Changing a nanobody's interface with a BrnT family toxin

The target is a BrnT family toxin: MAKARFEWDSEKDQDNQKKHGVSFASAQFSFTDPNRVIAEDLSHSGTEKRYYCFGRVRDGILTVRFTYRGQVIRIFGAGYWRKGRQIYEQENKIHKRASRKIKDRY

The starting binder is a nanobody, numbered sequentially along its chain: EVQLVESGGGLVQPGGSLRLSCAASGFTDSSGPSGWFRQAPGQEREFVAAIQWSDGTTDYSDSAEGRFTISRDNAKNTVYLQMNSLKPEDTGVYFCARPNAESVGNITLVWGQGTQVTVSS

Structure prediction before any mutation:
């Protein structure tokens, strides 16, 4: 049984590091965030559907651009963008009181 | 059964060096990344460095850039973190982590148990 795996074009990865300071190796961790948000990019989905993954990587919410090819997630862009952080926070209903939980148990 | 085991932590003085190791077993997919994270007392776990198994591509946090080097040994299924010019702020438990991608809809992060790094005079 083939498990899921990640792929990318090495030149695009190098370009992304130059332009945005993010490697695709690091971007893979966005998919491991249990609160991650996956959304289709309807404006750029032609014959191959394009998606965003918004997930916490390092100290921020990373936006990862990818496609599915069977059991492969193919990454073609990544960056720390304000719009992606806003989408992540909205979908997870993150707000000032989201962190209060231990004090309320008693 | 996938497993990650860290070693190499310890007590060092500021300016010192340590080399951490993360031995992986049970992973059948050799294409994913490995990463190092750390957690200081009372803080959230933070990213330190990552390396891709397939091509050796690396990424570093701002605090690690220029002082730490992540590397791999594919024959031993081991990832290393060479930490130079250590500062008290680097004190914490260091974890290695690797994605486990059972399916495109079920990707989780596997963690080791951690190794303590203490930098103090």
């Amino acid at each position: 049984m083939a498990k899921a795996r990640f792929e990318w074009d090495s030149e695009k990865d190098q370009d992304n590091q130059k332009k945005h300071g993010v490697s695709f190796a690091s971007a893979q961790f966005s998919f491991t965030d249990p609160n991650r948000v996956i959304a289709e990019d309807l404006s750029h989905s032609g014959t191959e559907k394009r998606y965003y993954c918004f997930g916490r990587v390092r100290d921020g919410i990373l936006t990862v651009r990818f496609t599915y090819r069977g059991q492969v997630i193919r990454i073609f862009g990544a960056g720390y963008w304000r719009k992606g952080r806003q989408i992540y926070e909205q979908e997870n209903k993150i707000h000032k009181r989201a962190s209060r939980k231990i004090k309320d148990r008693y | 059964e996938v497993q990650l085991v860290e070693s190499g932590g310890g007590l060092v003085q500021p300016g010192g060096s340590l080399r951490l190791s993360c031995a992986a077993s049970g992973f059948t997919d050799s294409s994913g990344p490995s990463g190092w994270f750390r957690q200081a007392p009372g803080q959230e776990r933070e990213f330190v460095a990552a390396i891709q198994w397939s091509d050796g591509t690396t990424d570093y946090s701002d605090s690690a850039e220029g002082r730490f080097t992540i590397s791999r040994d594919n024959a031993k299924n081991t990832v290393y973190l060479q930490m130079n010019s250590l500062k008290p702020e680097d004190t914490g438990v260091y974890f290695c982590a690797r994605p486990n991608a059972e399916s495109v809809g079920n990707i989780t992060l596997v963690w080791g148990q951690g190794t303590q790094v203490t930098v103090s005079s």

All structures here are predicted, and every binding outcome is computed from them rather than measured.

The first variant is p.Pro33Glu + p.Asp59Tyr. Binder Pro33, in CDR1, rests on target Gln28 and Phe29, while Asp59, in CDR2, hydrogen-bonds to target Ser26 and forms a salt bridge with Arg58. This variant probably binds much less strongly than the starting design, which remains the reference, the best design so far. No reliable pose emerges. Placing a charge beside an aromatic ring and removing a salt bridge could both contribute.

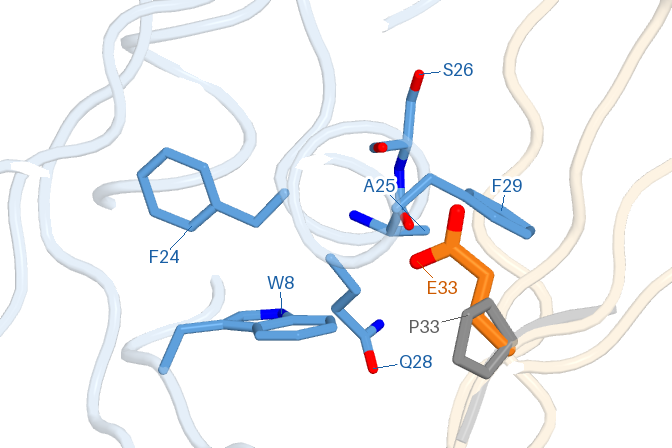
The p.Pro33Glu change, overlaid on the earlier pose near target Gln28 and Phe29, with the old side chain gray, the new one orange and target residues blue. These views use one predicted model apiece and draw its polar contacts as dashes; a bond that most other predictions lack is treated as absent in the text.

Next comes p.Pro33Ala + p.Glu102Arg + p.Ile107Val. Besides the proline, this replaces two CDR3 residues: Glu102, which grazes target Lys3 and Ala4, and Ile107, which lies against target Phe6 and Phe31. The predicted annotation is affinity-neutral, so the reference stays. Val107 keeps both aromatic partners, Arg102 remains peripheral, and Ala33 meets target Ala25 and bonds through its backbone to Gln28. The two smaller nonpolar side chains appear to fit adequately.

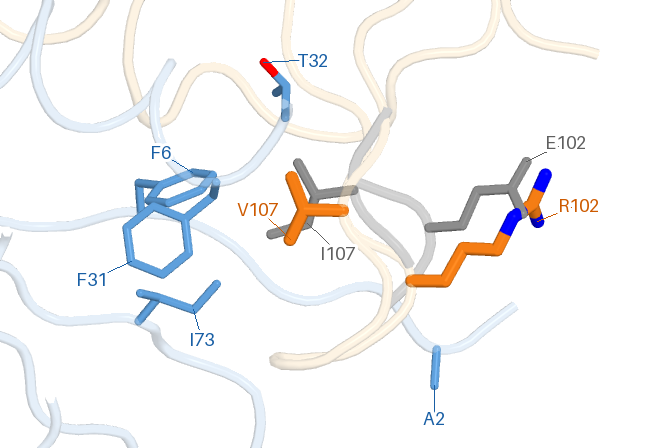
The p.Ile107Val and p.Glu102Arg changes, with target Ala2, Phe6 and Phe31.

In p.Glu102Val + p.Ser103Trp + p.Leu109Val, the first two binder positions start with only glancing contacts, whereas Leu109 sits against target Phe29 and Thr32. With these changes applied, predicted binding is greatly reduced. The binder cannot be placed with confidence, so the cause is uncertain, though shortening the leucine may loosen a nonpolar contact.

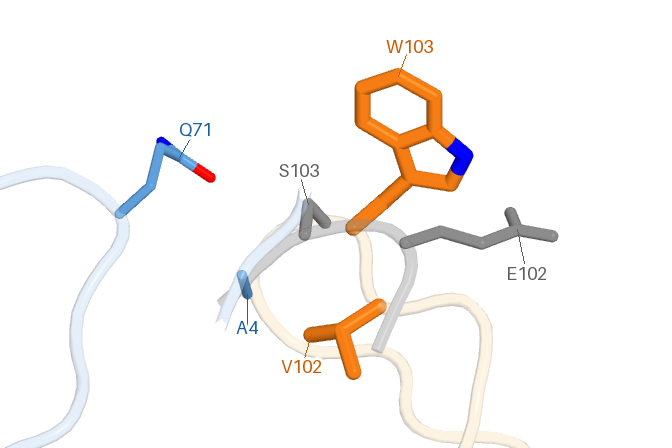
The p.Glu102Val and p.Ser103Trp changes, overlaid on the earlier pose beside target Ala4 and Gln71.

The variant p.Gly32Thr + p.Pro99Val alters binder Gly32, which brushes target Gln28, and CDR3 Pro99, which contacts target Phe29 and Thr32. Binding is predicted to improve, and this variant becomes the reference. Both new residues keep the same partners, and binder Ala50 now reaches target Phe29. Exchanging glycine and proline alters backbone freedom, which may help the loops settle around that ring, but neither change can be credited alone.

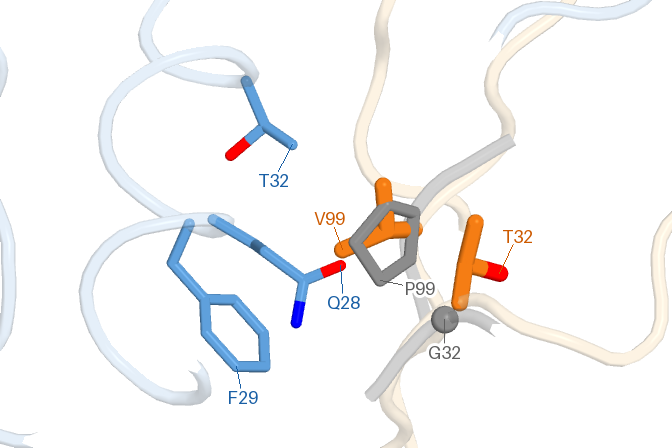
The p.Pro99Val and p.Gly32Thr changes, with target Gln28, Phe29 and Thr32.

Built on that reference is p.Pro33Ala + p.Asn100His + p.Gly105Phe. Binder Pro33 still touches target Gln28 and Phe29; in CDR3, Asn100 has no steady partner and Gly105 skims target Arg36. The changes may render the binder far more potent in predicted binding, and all three are carried forward. Ala33 touches target Phe29 and makes a backbone hydrogen bond to Gln28, Phe105 lies against target Tyr68, and His100 just reaches target Lys3. Binder Ser31 and Gln52 also gain packing with target Phe6 and Trp8, respectively. A better-seated CDR1 and added nonpolar contact may share the credit.

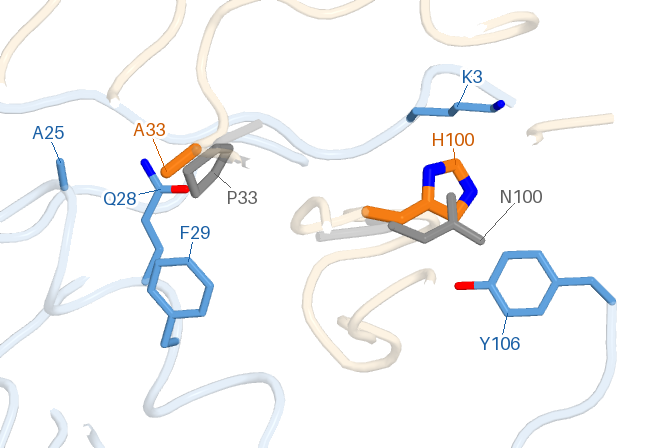
The p.Pro33Ala and p.Asn100His changes, with target Lys3, Gln28 and Phe29.

The variant p.Thr32Val + p.Val99Leu + p.Ser103Asp follows. Binder Thr32 now rests on target Phe6, Val99 on target Gln28, Phe29 and Thr32, and Ser103 lightly touches target Ala4 and Gln71. It is expected to bind much less strongly. Leu99 reaches target Phe6, but binder Ser31 loses its packing there, and both Ser31 and Ala33 lose their backbone bonds to target Gln28. The longer leucine may crowd CDR1.

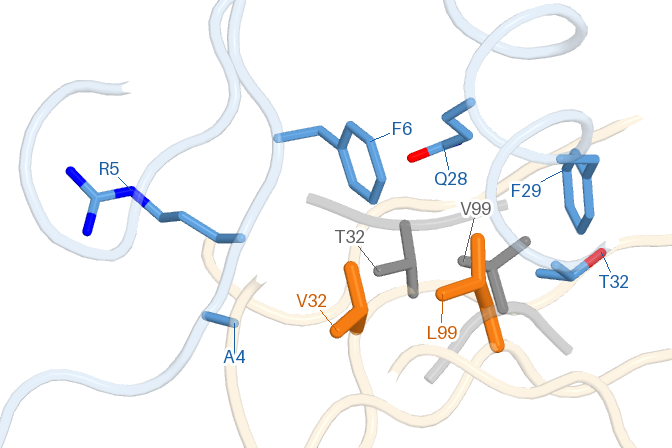
The p.Val99Leu and p.Thr32Val changes, with target Phe6, Gln28 and Phe29.

In p.Asp29Val + p.Ser103Ile, both original binder residues are peripheral, Asp29 near target Ala4 and Arg5, and Ser103 near target Ala4 and Gln71. The computed annotation is strongly affinity-reducing. Neither new side chain finds a firm contact, binder Ser31 loses contacts with target Phe6 and Gln28, and binder Ala101 loses its backbone bond to target Ala4. Branched nonpolar residues here may distort the neighbouring backbone.

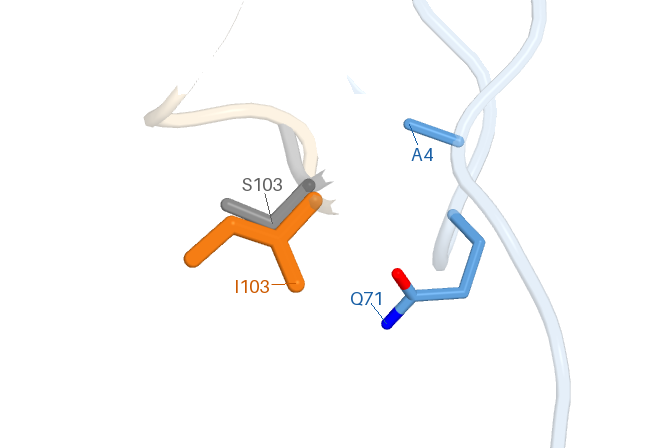
The p.Ser103Ile change, with target Ala4 and Gln71.

The variant p.His100Val + p.Phe105Tyr + p.Asn106Glu replaces a histidine grazing target Lys3, a ring lying on target Tyr68 and an asparagine without a steady partner. With these applied, modelled binding is maintained, and the reference is kept. Tyr105 preserves the ring contact, while Val100 and Glu106 make no lasting contact, which probably explains the tolerance.

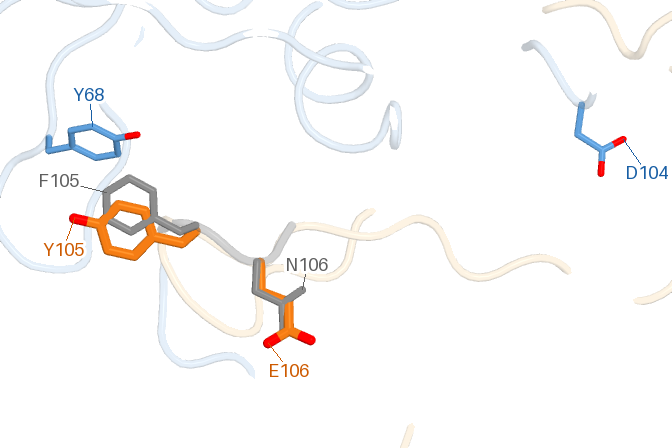
The p.Phe105Tyr and p.Asn106Glu changes, with target Tyr68 and Asp104.

The changes p.Ser31Asp + p.Thr32Ala affect two CDR1 residues that lean on target Phe6. Ser31 also hydrogen-bonds to that residue's backbone and, through its own backbone, to target Gln28. Predicted binding deteriorates sharply. Both replacements retain only faint contacts. Aspartate cannot donate a side-chain hydrogen bond as serine does, and alanine offers less surface than threonine, so either could loosen the loop.

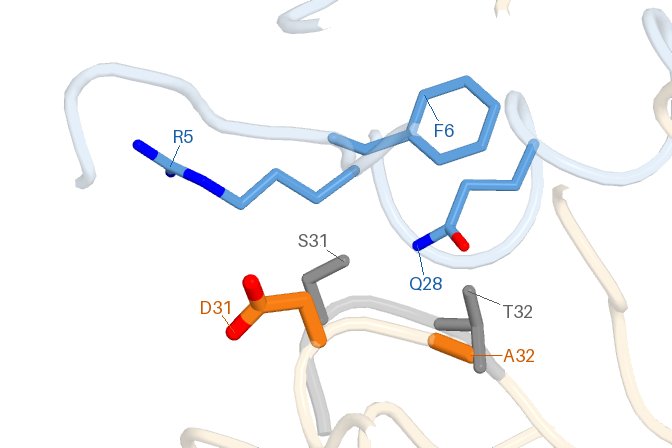
The p.Ser31Asp and p.Thr32Ala changes, with target Arg5, Phe6 and Gln28.

Next, p.Phe105Met + p.Thr108Lys replaces the binder's ring on target Tyr68 and a threonine that skims target Thr32. The pair is predicted to leave the binder about equally potent and is not adopted. Met105 only brushes target Arg36, and Lys108 stays marginal. This suggests that the ring contact at position 105 is dispensable.

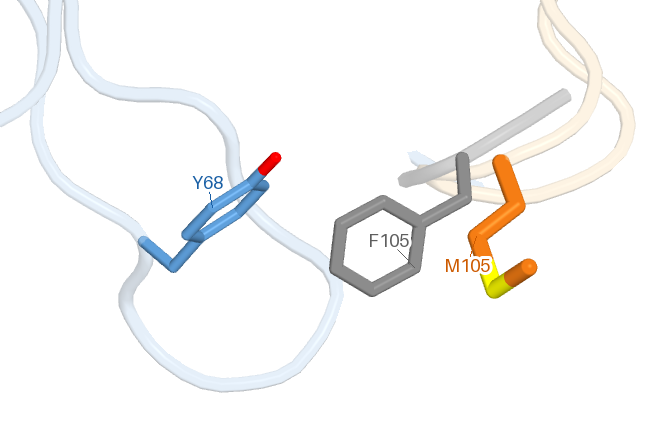
The p.Phe105Met change, with target Tyr68.

The variant p.Ile107Leu + p.Leu109Gly alters binder Ile107, set against target Phe6, Phe31 and Ile73, and Leu109, against target Phe29 and Thr32. The modelled interaction loses much of its strength against the reference. Leu107 keeps all three partners, but Gly109 gives up the packing, and binder Ser31 loses its hold. Removing the side chain that covers target Phe29 seems the likelier cause.

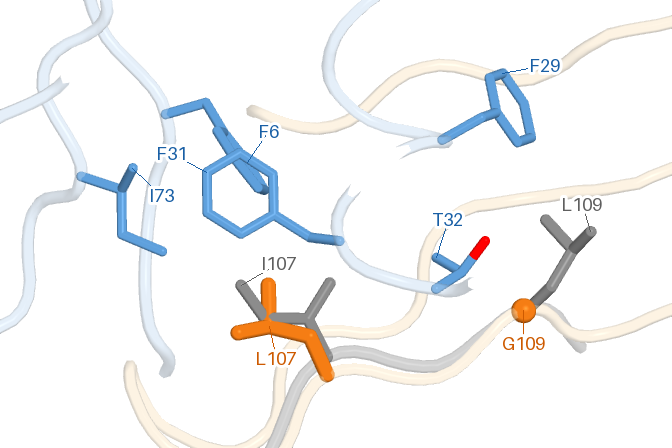
The p.Ile107Leu and p.Leu109Gly changes, with target Phe6, Phe29, Phe31 and Thr32.

In p.His100Tyr + p.Glu102Arg + p.Phe105Tyr, the outgoing glutamate forms a salt bridge with target Lys3, which the histidine grazes, and the phenylalanine meets target Tyr68. This variant is predicted to bind far less strongly. Tyr105 keeps its partner, but the bridge disappears, the pose shifts and binder Ser31 disengages. Reversing the charge beside a lysine is a plausible cause; arginine was tolerated earlier, when there was no bridge to lose.

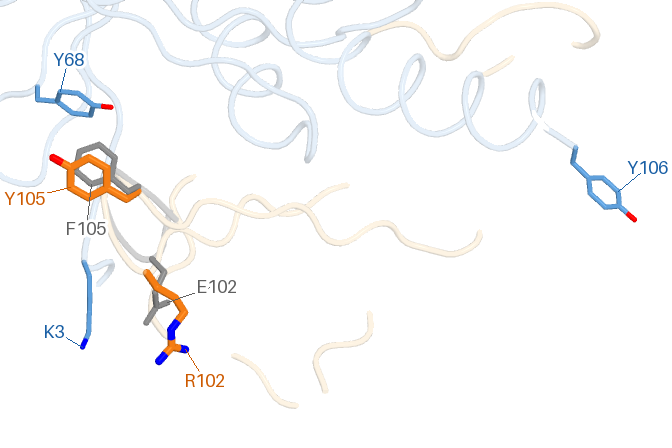
The p.Phe105Tyr and p.Glu102Arg changes, with target Lys3 and Tyr68.

The variant p.His100Ile + p.Glu102Ala replaces both of those binder neighbours of target Lys3. Its predicted annotation is strongly affinity-reducing. Ile100 has no stable partner, Ala102 merely brushes target Ala4, and binder Ser31 again loses its contacts. Losing the salt bridge may be costly even without charge reversal, although the isoleucine could contribute.

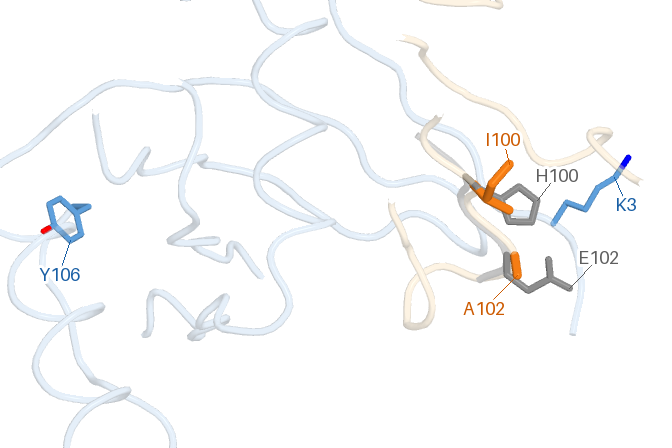
The p.Glu102Ala and p.His100Ile changes, with target Lys3 and Tyr106.

In p.Val99Leu + p.His100Ile + p.Thr108Tyr, only the valine starts with substantial contacts, to target Gln28, Phe29 and Thr32. With these changes applied, computed binding is reduced. Leu99 keeps those partners and the other two add little, yet binder Ser31 detaches from target Phe6 and Gln28. That again fits leucine being too large at position 99, without isolating it.

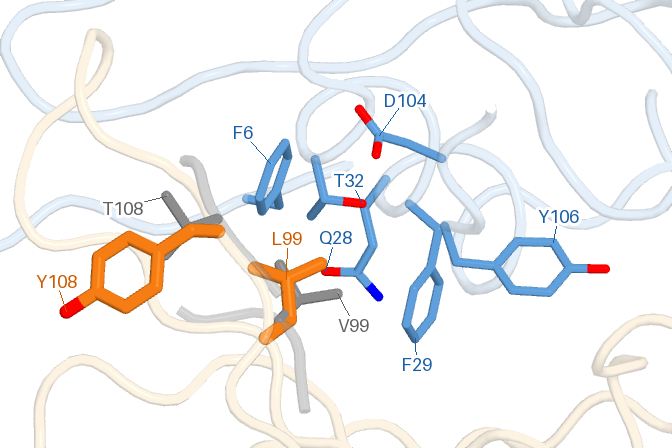
The p.Val99Leu and p.Thr108Tyr changes, with target Gln28, Phe29 and Thr32.

The variant p.Phe105Leu + p.Ile107Val + p.Thr108Val changes the binder's ring on target Tyr68, the isoleucine on target Phe6, Phe31 and Ile73, and the threonine near target Thr32. Binding is expected to deteriorate greatly. There is no dependable pose, and each position has tolerated a change before, so contacts do not explain this result.

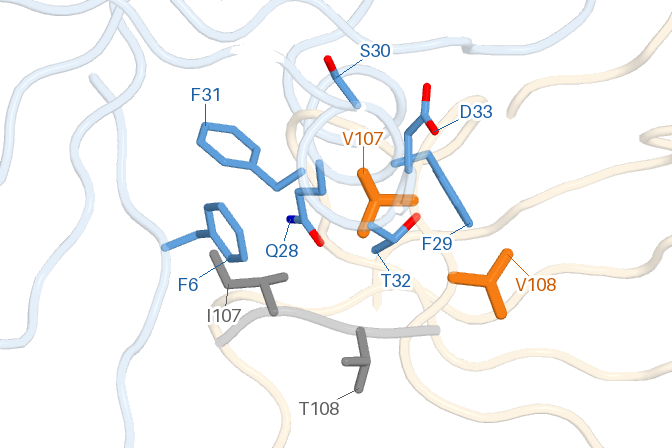
The p.Ile107Val and p.Thr108Val changes, overlaid on the earlier pose near target Phe6, Phe31 and Thr32.

Back in CDR1, p.Asp29Thr + p.Ala33Leu replaces an aspartate skimming target Ala4 and Arg5 and the alanine engaging target Gln28 and Phe29. The pair may render the binder less potent, according to the prediction. Leu33 touches target Ala25, Gln28 and Phe29, but its backbone bond is gone, as are those made by binder Ser31. The extra bulk may prop the loop out of position.

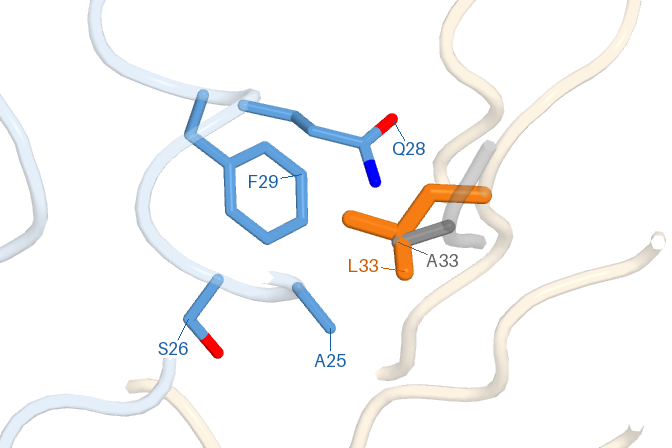
The p.Ala33Leu change, with target Ala25, Gln28 and Phe29.

The variant p.Ala33Asp + p.Leu109Phe changes two binder residues that both touch target Phe29. The predicted interaction loses a great deal of strength. Phe109 contacts target Phe29, Phe31 and Thr32, but the pose shifts, taking Asp33 to target Arg5 and Phe6 and breaking the contacts of binder Ser31. The original arrangement probably cannot accommodate the charge, the larger ring, or both.

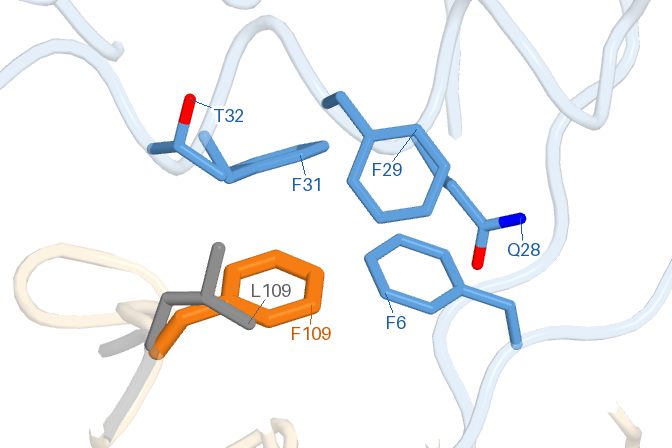
The p.Leu109Phe change near target Phe29, Phe31 and Thr32, with the old binder overlaid on the new pose.

In p.Ser34Tyr + p.Val104Met, the original serine grazes target Phe29, while the valine nestles among target Tyr68, Gln71 and Ile73, with a backbone bond to Gln71. This variant is expected to bind much less strongly. Tyr34 remains marginal, Met104 moves to target Ile38, Tyr51, Phe66 and Tyr68, and binder Thr32 leaves target Phe6. The long methionine may pull CDR3 out of its seat despite finding new partners.

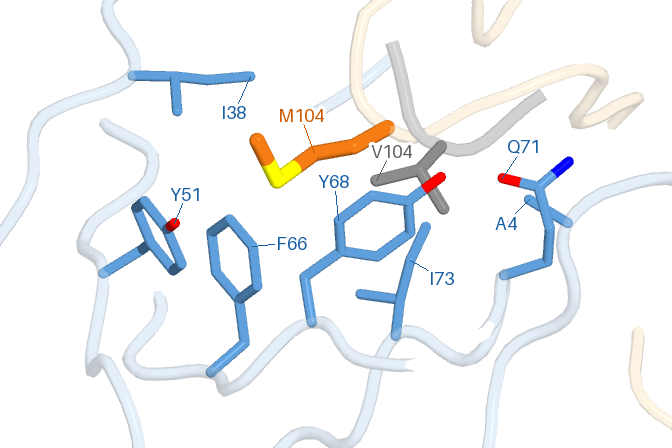
The p.Val104Met change, with target Ile38, Tyr51, Phe66, Tyr68 and Gln71.

The variant p.Ala33His + p.His100Tyr replaces the alanine at target Gln28 and Phe29 and the histidine near target Lys3. The computed annotation is strongly affinity-reducing. No trustworthy pose is available to explain it, but the result agrees with limited room at binder position 33.

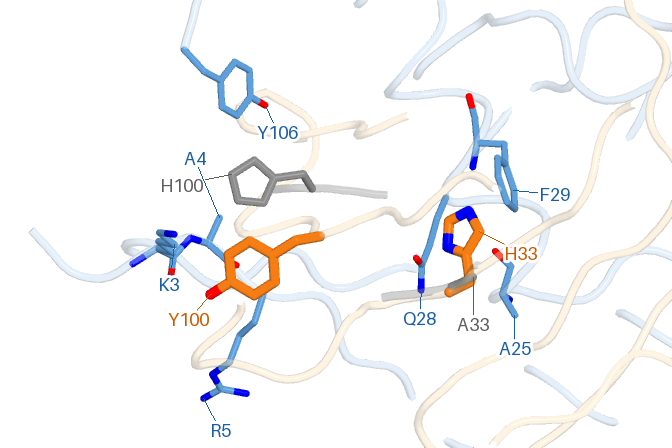
The p.Ala33His and p.His100Tyr changes, overlaid on the earlier pose near target Lys3, Gln28 and Phe29.

The best design overall carries p.Gly32Thr + p.Pro33Ala + p.Pro99Val + p.Asn100His + p.Gly105Phe. It has a confidently modelled interface and is predicted to bind far more strongly than the start: EVQLVESGGGLVQPGGSLRLSCAASGFTDSSTASGWFRQAPGQEREFVAAIQWSDGTTDYSDSAEGRFTISRDNAKNTVYLQMNSLKPEDTGVYFCARVHAESVFNITLVWGQGTQVTVSS

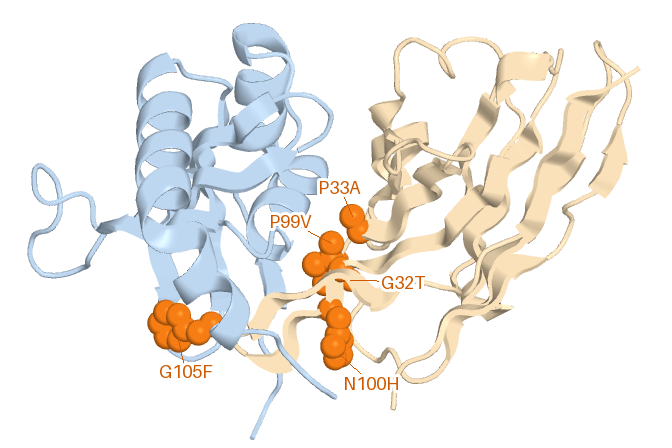
The whole final complex, with the target pale blue, the binder pale orange and side chains that differ from the start as orange spheres.

The predictions favor closely fitted nonpolar side chains over target Phe6, Phe29 and Phe31. Binder Ala33, Val99 and Leu109 surround target Phe29, supported by binder Phe37 and Ala50, while Ile107 covers the other two rings. Compact binder Val104 suits the neighbouring site at target Tyr68, Gln71 and Ile73.

They also favor specific polar contacts: binder Ser31, with Thr32 beside it, against target Phe6; backbone bonds from binder positions 31 and 33 to target Gln28; and acidic residues at binder positions 59 and 102 facing target Arg58 and Lys3, respectively. Most variants with weaker predicted binding and a usable pose lose Ser31 contacts, even when their changes lie in another loop.

Binder positions 100, 105, 106 and 108 accept some variation. The predictions disfavor bulk or charge at 33, longer side chains at 99 or 104, resizing Leu109, replacing Ser103 and removing either salt bridge. Because every variant combines changes, these preferences remain inferences about the individual positions.